# Tuning an antibody against a NIPSNAP family protein

The surface this antibody Fv covered was part helix and part strand, with a few loop residues alongside, and it mixed aromatic rings with arginines and acidic side chains. It belonged to a NIPSNAP family protein from Microbacteriaceae, and the sequence here may represent a single domain.

Target: MITIHLRYQIDPEQLDTFTEYGRRWIRLVNRLGGDHHGYFLPAEGDNDEAFALFSFPSLAAYEQYRRAAETDQECIDAYELVRGTGCIVRFERRFQTPLFGDAAVMGEPA

Starting binder: VH: EVQLVQSGAEVKKPGASVKVSCKASGYTITDYPMYWVRQAPGQGLEWIGEINVQFGIKNFNEKFKSRATLTVDTSTSTAYLELSSLRSEDTAVYYCARISRDFYWGQGTLVTVSS VL: DIQMTQSPSSLSASVGDRVTITCKASQNVKNRLAWFQQKPGKAPKGLIRSASKLLSGVPSRFSGSGSGTDFTLTISSLQPEDFATYYCQQLEGSSWTFGQGTKVEIK

All structures and effects on binding were a computer model's predictions, not measurements. Binder residues carry H: (heavy chain) or L: (light chain), target residues have no prefix, and numbering is sequential along each chain. Each step changed the running best, initially the starting binder.

## Step 1: H:S100G

H:S100, in CDR-H3, hydrogen-bonded to the backbone of V89. The predicted outcome for glycine was a binder on par with the running best, so serine stayed. Glycine made no lasting target contact, suggesting that this hydrogen bond was dispensable.

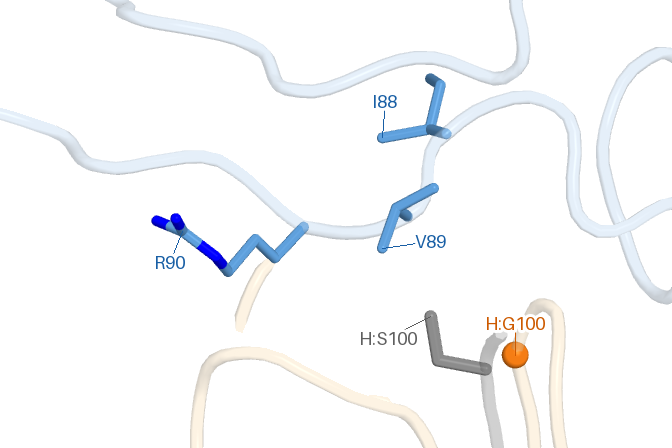
H:S100G beside I88, V89 and R90, with the old side chain gray, the new orange and target residues blue. Each close-up shows one of several predicted models, with close polar atoms joined by dashes; the text follows the consensus of the predictions, so the two can differ.

## Step 2: L:W96H

L:W96, in CDR-L3, rested against R83 and G84 in a target loop. Computationally, the binder carrying histidine bound less favorably than the running best, and tryptophan stayed. Histidine touched R83 and hydrogen-bonded to it but lost G84. The smaller ring probably covered the loop less well.

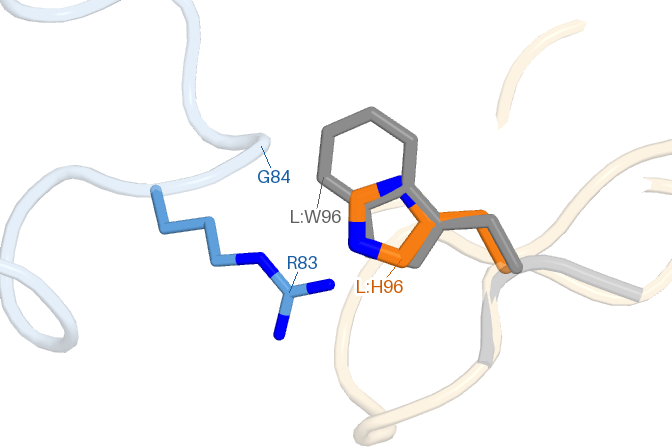
L:W96H beside R83 and G84.

## Step 3: L:L91F

L:L91, also in CDR-L3, lay against G84. With phenylalanine, the binder was predicted to grip better and became the running best. The ring still met G84, although H:N52 lost its hydrogen bond and packing with Y79. Glycine leaves its backbone accessible, and a flat ring may have fitted it well, but the contacts alone did not explain the gain.

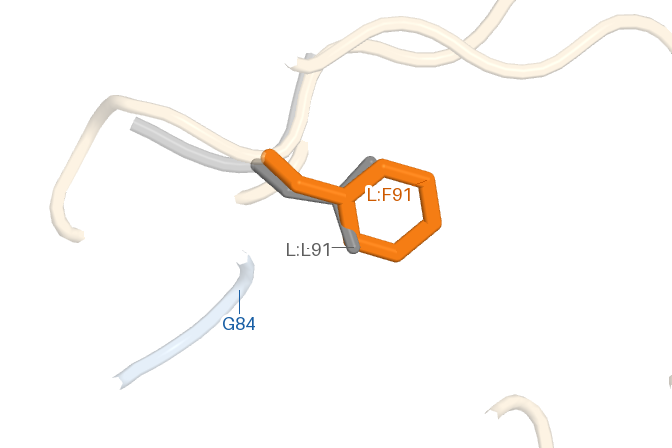
L:L91F beside G84.

## Step 4: H:N52H

H:N52, in CDR-H2, now only grazed Y79. The computed call for histidine was binding level with the running best, so it was not kept. Histidine reached F91, and H:Y32 gained a hydrogen bond to R90. These additions apparently offered little net benefit.

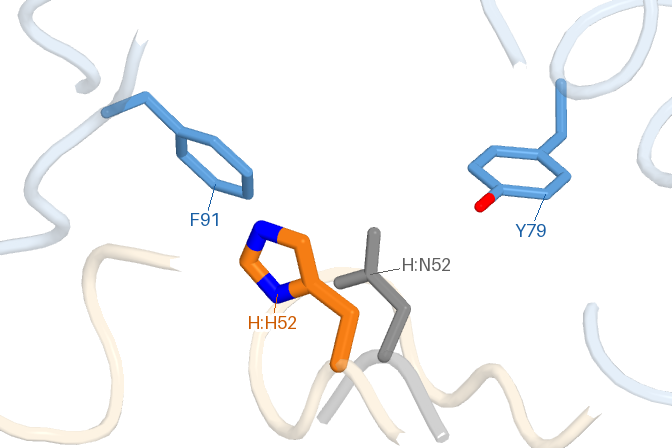
H:N52H with Y79 and F91.

## Step 5: H:G56L + L:G93P

H:G56, in CDR-H2, brushed R66 and E70, while the backbone of L:G93, in CDR-L3, hydrogen-bonded to R83. Computationally, this variant bound far less favorably than the running best and was dropped. It could not be placed reliably on the target. Glycine allows backbone shapes that leucine and proline resist, so either loop may have been distorted.

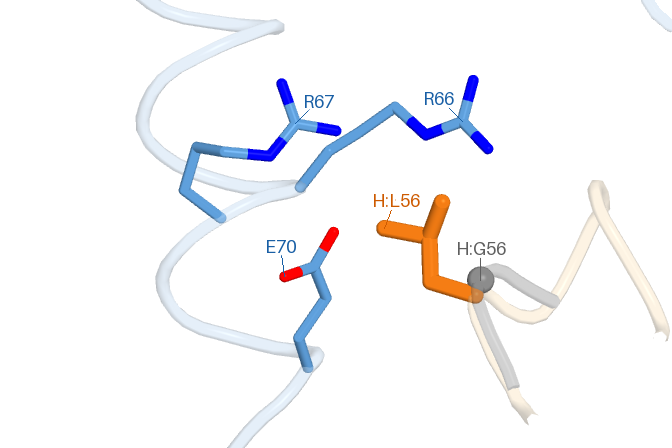
H:G56L near R66, R67 and E70.

## Step 6: L:W96D

L:W96 still covered R83 and G84. With aspartate there, the modelled grip was far worse, and tryptophan remained. Aspartate formed a salt bridge with R83, but the ring's packing vanished, as did a salt bridge from H:D31 to R90. Together with the histidine result, this suggested that broad coverage mattered more here than a polar bond.

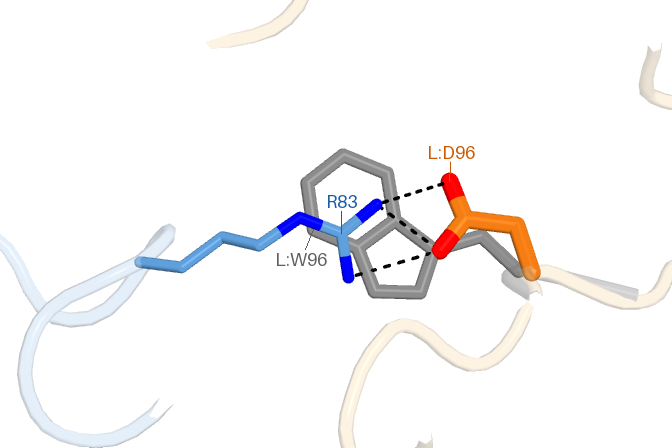
L:W96D beside R83, with the old binder laid onto the new pose.

## Step 7: H:V53P + H:R101V

H:V53, in CDR-H2, hydrogen-bonded through its backbone to R66, and H:R101, in CDR-H3, leaned on V89. The predicted outcome was a tighter binder, which became the running best. Both contacts survived. H:E50 and H:N52 gained packing against Y79, while H:Q54 and H:F55 lost some contact with F91. Proline may have stiffened its loop, or valine may have suited nonpolar V89; neither was tested alone.

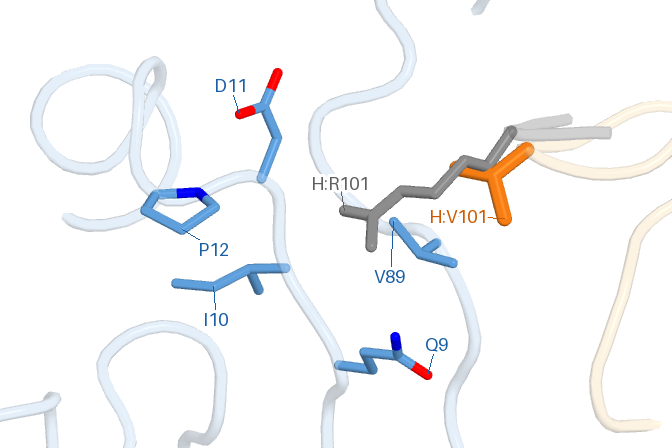
H:R101V with Q9, I10, D11, P12 and V89.

## Step 8: H:D31E + H:Q54E

H:D31, in CDR-H1, formed a salt bridge with R90, paired backbones with F91 and touched both F91 and the similarly charged E92. H:Q54, in CDR-H2, lay against F91, its backbone hydrogen-bonding to R66 and R93. Computationally, the binder carrying both glutamates bound more favorably than the running best and replaced it.

H:E31 kept the salt bridge and backbone pairing and now packed against R90. H:E54 gained hydrogen bonds to Y8 and Y21. A carboxylate accepts such bonds well from tyrosine hydroxyls, though either change could have supplied the gain.

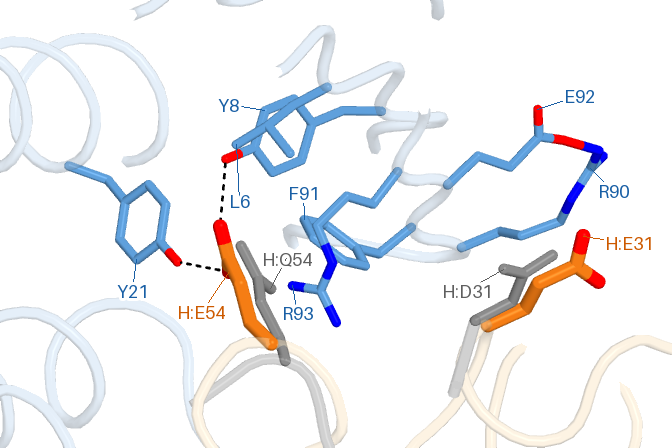
H:Q54E + H:D31E among Y8, Y21, R90, F91, E92 and R93.

## Step 9: H:Y32D

H:Y32, in CDR-H1, lay across the strand residues V89 and R90. With aspartate, the binder was expected to grip far worse, so tyrosine stayed. Aspartate hardly reached either residue, and neighboring H:E31 lost packing too. A negative charge near R90 apparently could not replace the ring.

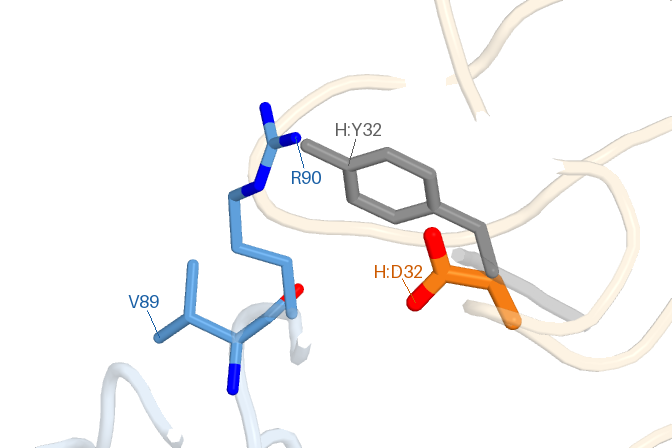
H:Y32D beside V89 and R90.

## Step 10: H:Y32F + L:G93R

H:Y32 covered V89 and R90, and the L:G93 backbone bonded to R83. The predicted result was a far looser binder, and the pair was discarded. Phenylalanine preserved the packing, but arginine lost the backbone bond. Placing a positive charge near R83 may have hurt, as may losing glycine's flexibility or tyrosine's hydroxyl.

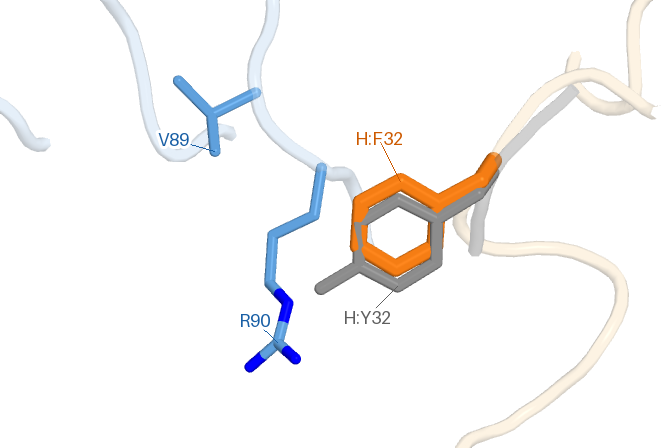
H:Y32F beside V89 and R90.

## Step 11: H:Y32L + H:I57S

H:Y32 sat on V89 and R90, while H:I57, in CDR-H2, met the helical residues E70, I76 and Y79. Computationally, this variant bound much less favorably than the running best and was set aside. Both replacements only skimmed the target, and H:E54 lost its bonds to Y8 and Y21. Lost packing at either site was a plausible cause.

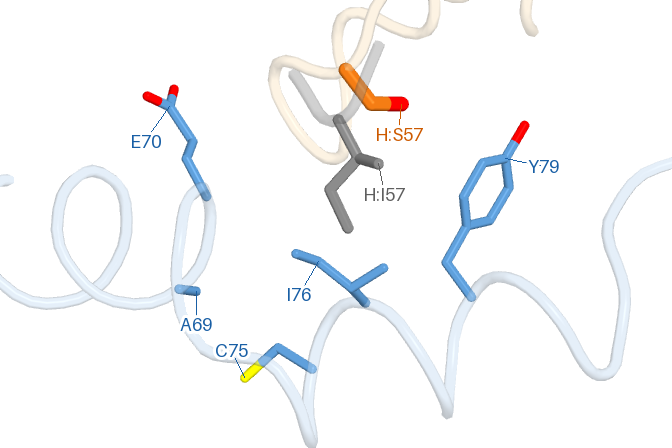
H:I57S among A69, E70, C75, I76 and Y79.

## Step 12: H:F55K + L:W96D

H:F55, in CDR-H2, nestled among W25, Y65 and A69, and L:W96 covered R83 and G84. With these changes, the predicted grip was far worse, and neither was kept. Lysine touched Y21 and W25 and hydrogen-bonded to Y39, while aspartate again paired with R83. A charge among aromatic rings may have been costly, but L:W96D had already caused a large drop alone.

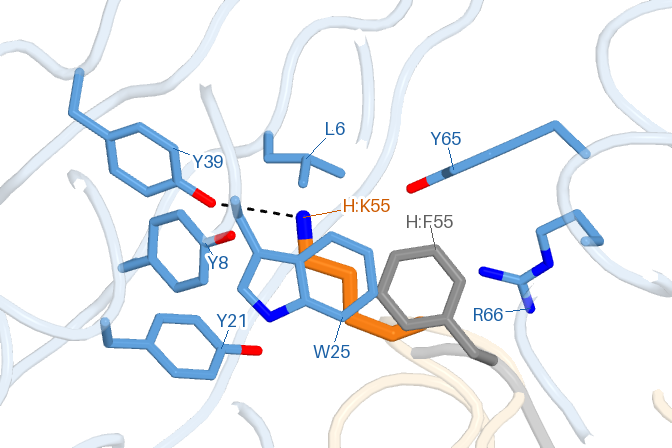
H:F55K among Y21, W25, Y39 and Y65.

## Step 13: H:Y32H

H:Y32 still spanned V89 and R90. The computed outcome for histidine was much looser binding, leaving the running best unchanged. Histidine held R90 but lost V89, suggesting that a smaller, more polar ring could not cover this strand adequately.

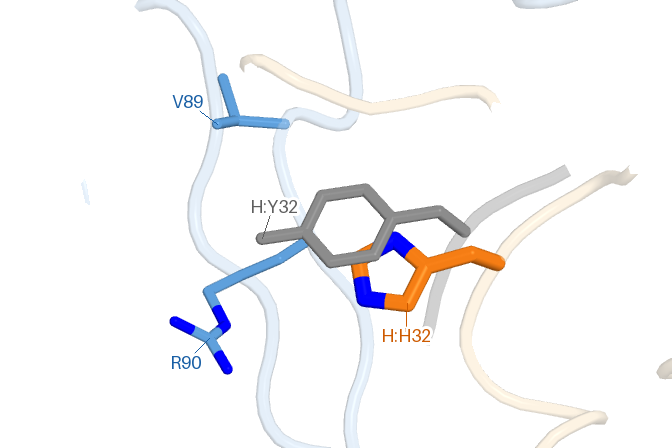
H:Y32H beside V89 and R90.

## Step 14: H:P53Y + H:F55W

H:P53 lightly touched R66 and R93, while H:F55 contacted W25, Y65 and A69. Computationally, the binder carrying both changes bound far less favorably and was dropped. The H:Y53 backbone bonded to R66, and tryptophan settled against Y21, Y79 and I88. It hydrogen-bonded to Y21, while H:E54 lost its bonds to Y8 and Y21. Extra bulk at either position may have rearranged the loop.

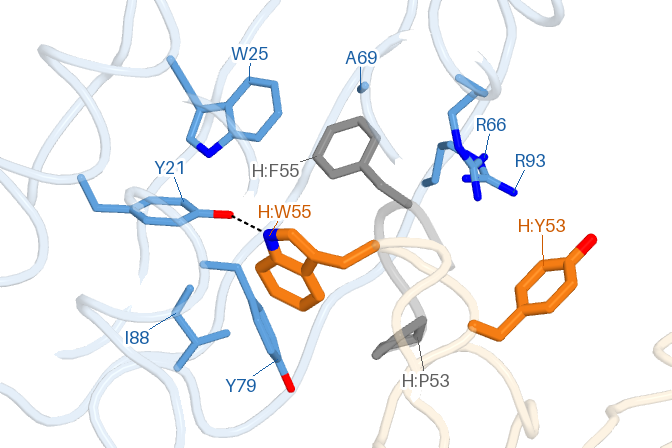
H:F55W + H:P53Y among Y21, W25, R66, Y79 and I88.

## Step 15: L:S94H

L:S94, in CDR-L3, hydrogen-bonded to R83 through its backbone. With histidine, the modelled grip was about the same, and serine stayed. That bond persisted, although the one from L:G93 was lost. A contact made by the backbone probably left some freedom in the side chain.

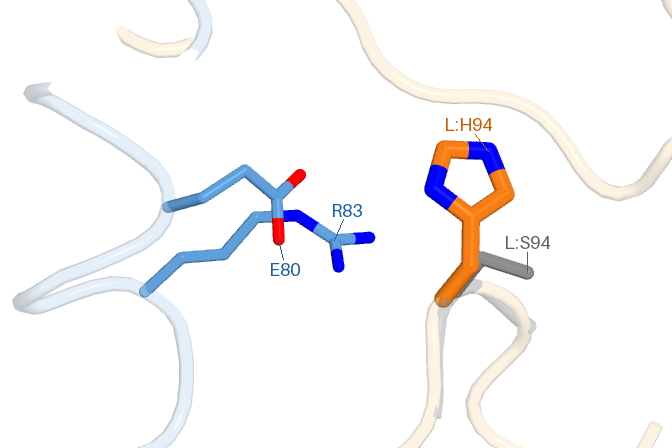
L:S94H near E80 and R83.

## Step 16: H:E54D + H:S100D

H:E54 hydrogen-bonded to Y8, Y21 and, through its backbone, R93; H:S100 bonded to the V89 backbone. The predicted outcome was a far looser binder, which was not kept. H:D54 formed a salt bridge with R93 but lost the tyrosines, and H:D100 scarcely met V89. Aspartate may have been too short at H:54, though the new charge at H:100 could also have hurt.

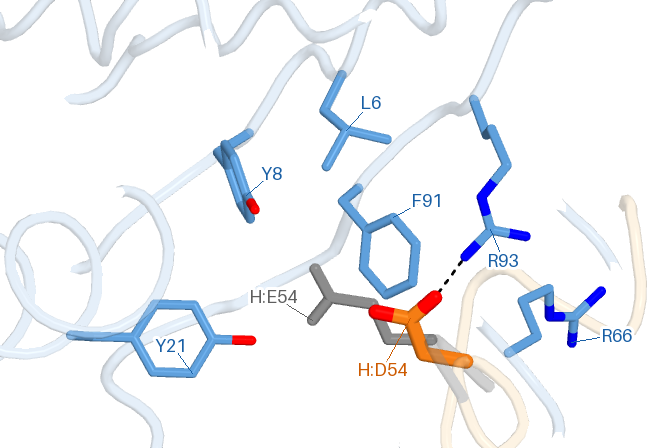
H:E54D among Y8, Y21, R66, F91 and R93.

## Step 17: H:F55L + L:F91L

H:F55 rested on W25, Y65 and A69, and L:F91 on G84. Computationally, the binder carrying both leucines bound comparably to the running best, which stayed in place. H:L55 met W25 and Y79, and the restored L:L91 still touched G84. Either the light-chain ring mattered less by now, or H:F55L offset its loss.

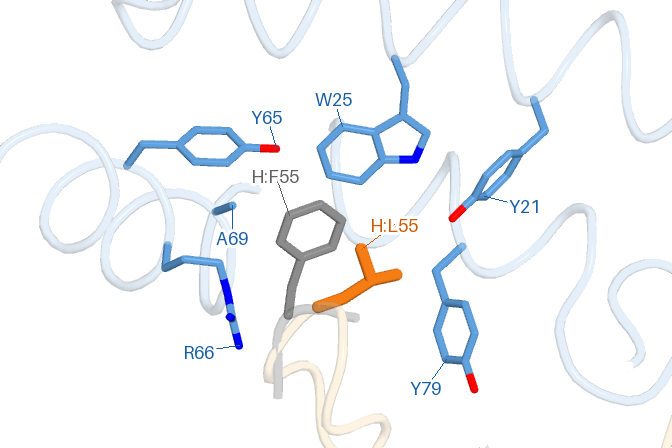
H:F55L among W25, Y65, A69 and Y79.

## Step 18: H:S100M

H:S100 still bonded to the V89 backbone. With methionine, the binder was predicted to grip about equally well, and serine remained. Methionine traded that bond for packing against G84. As with glycine, the position seemed to tolerate an uncharged replacement.

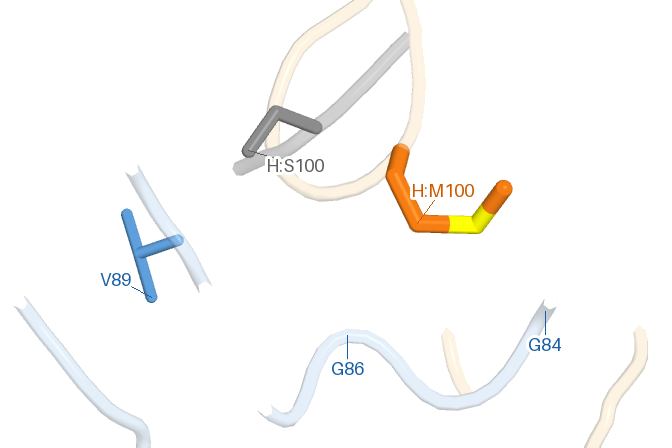
H:S100M with G84, G86 and V89.

## The final design: H:D31E + H:V53P + H:Q54E + H:R101V + L:L91F

The overall best combined the changes from steps 3, 7 and 8. It was predicted to bind far better than the start, with a confidently modelled interface.

Final binder: VH: EVQLVQSGAEVKKPGASVKVSCKASGYTITEYPMYWVRQAPGQGLEWIGEINPEFGIKNFNEKFKSRATLTVDTSTSTAYLELSSLRSEDTAVYYCARISVDFYWGQGTLVTVSS VL: DIQMTQSPSSLSASVGDRVTITCKASQNVKNRLAWFQQKPGKAPKGLIRSASKLLSGVPSRFSGSGSGTDFTLTISSLQPEDFATYYCQQFEGSSWTFGQGTKVEIK

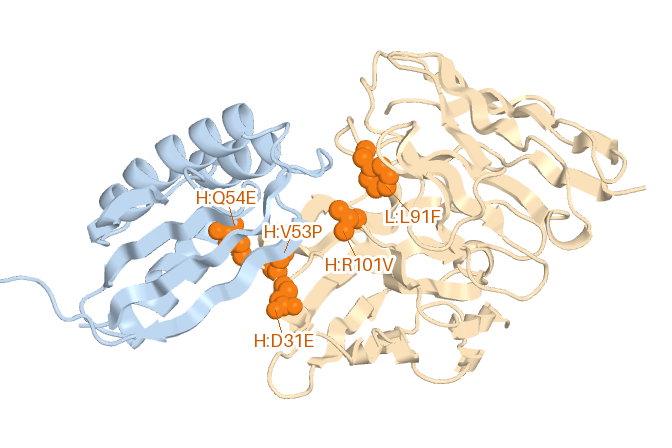
The final complex, with the target pale blue, the binder pale orange and changed side chains as orange spheres.

## What this target wanted from a binder

The predictions favored large aromatic rings at H:32 and L:96: tyrosine across V89 and R90, and tryptophan over R83 and G84. Histidine and aspartate fared worse at both. Phenylalanine at L:91 helped when introduced, though its later importance was uncertain.

They also favored glutamates at H:31 and H:54, reaching R90 and the Y8 and Y21 hydroxyls respectively, and proline at H:53 with valine at H:101. Each pair was supported only as a pair. Hydrophobic H:F55 and H:I57 covered the helices, while H:E50, never varied, held Y79 and R83.

H:52 and L:94 tolerated histidine, and H:100 accepted glycine or methionine. Paired changes argued, less conclusively, against replacing the glycines at H:56 and L:93, enlarging H:53 and H:55, or shortening H:54 and H:57. Above all, the predictions favored keeping broad packing over trading it for a new salt bridge or hydrogen bond.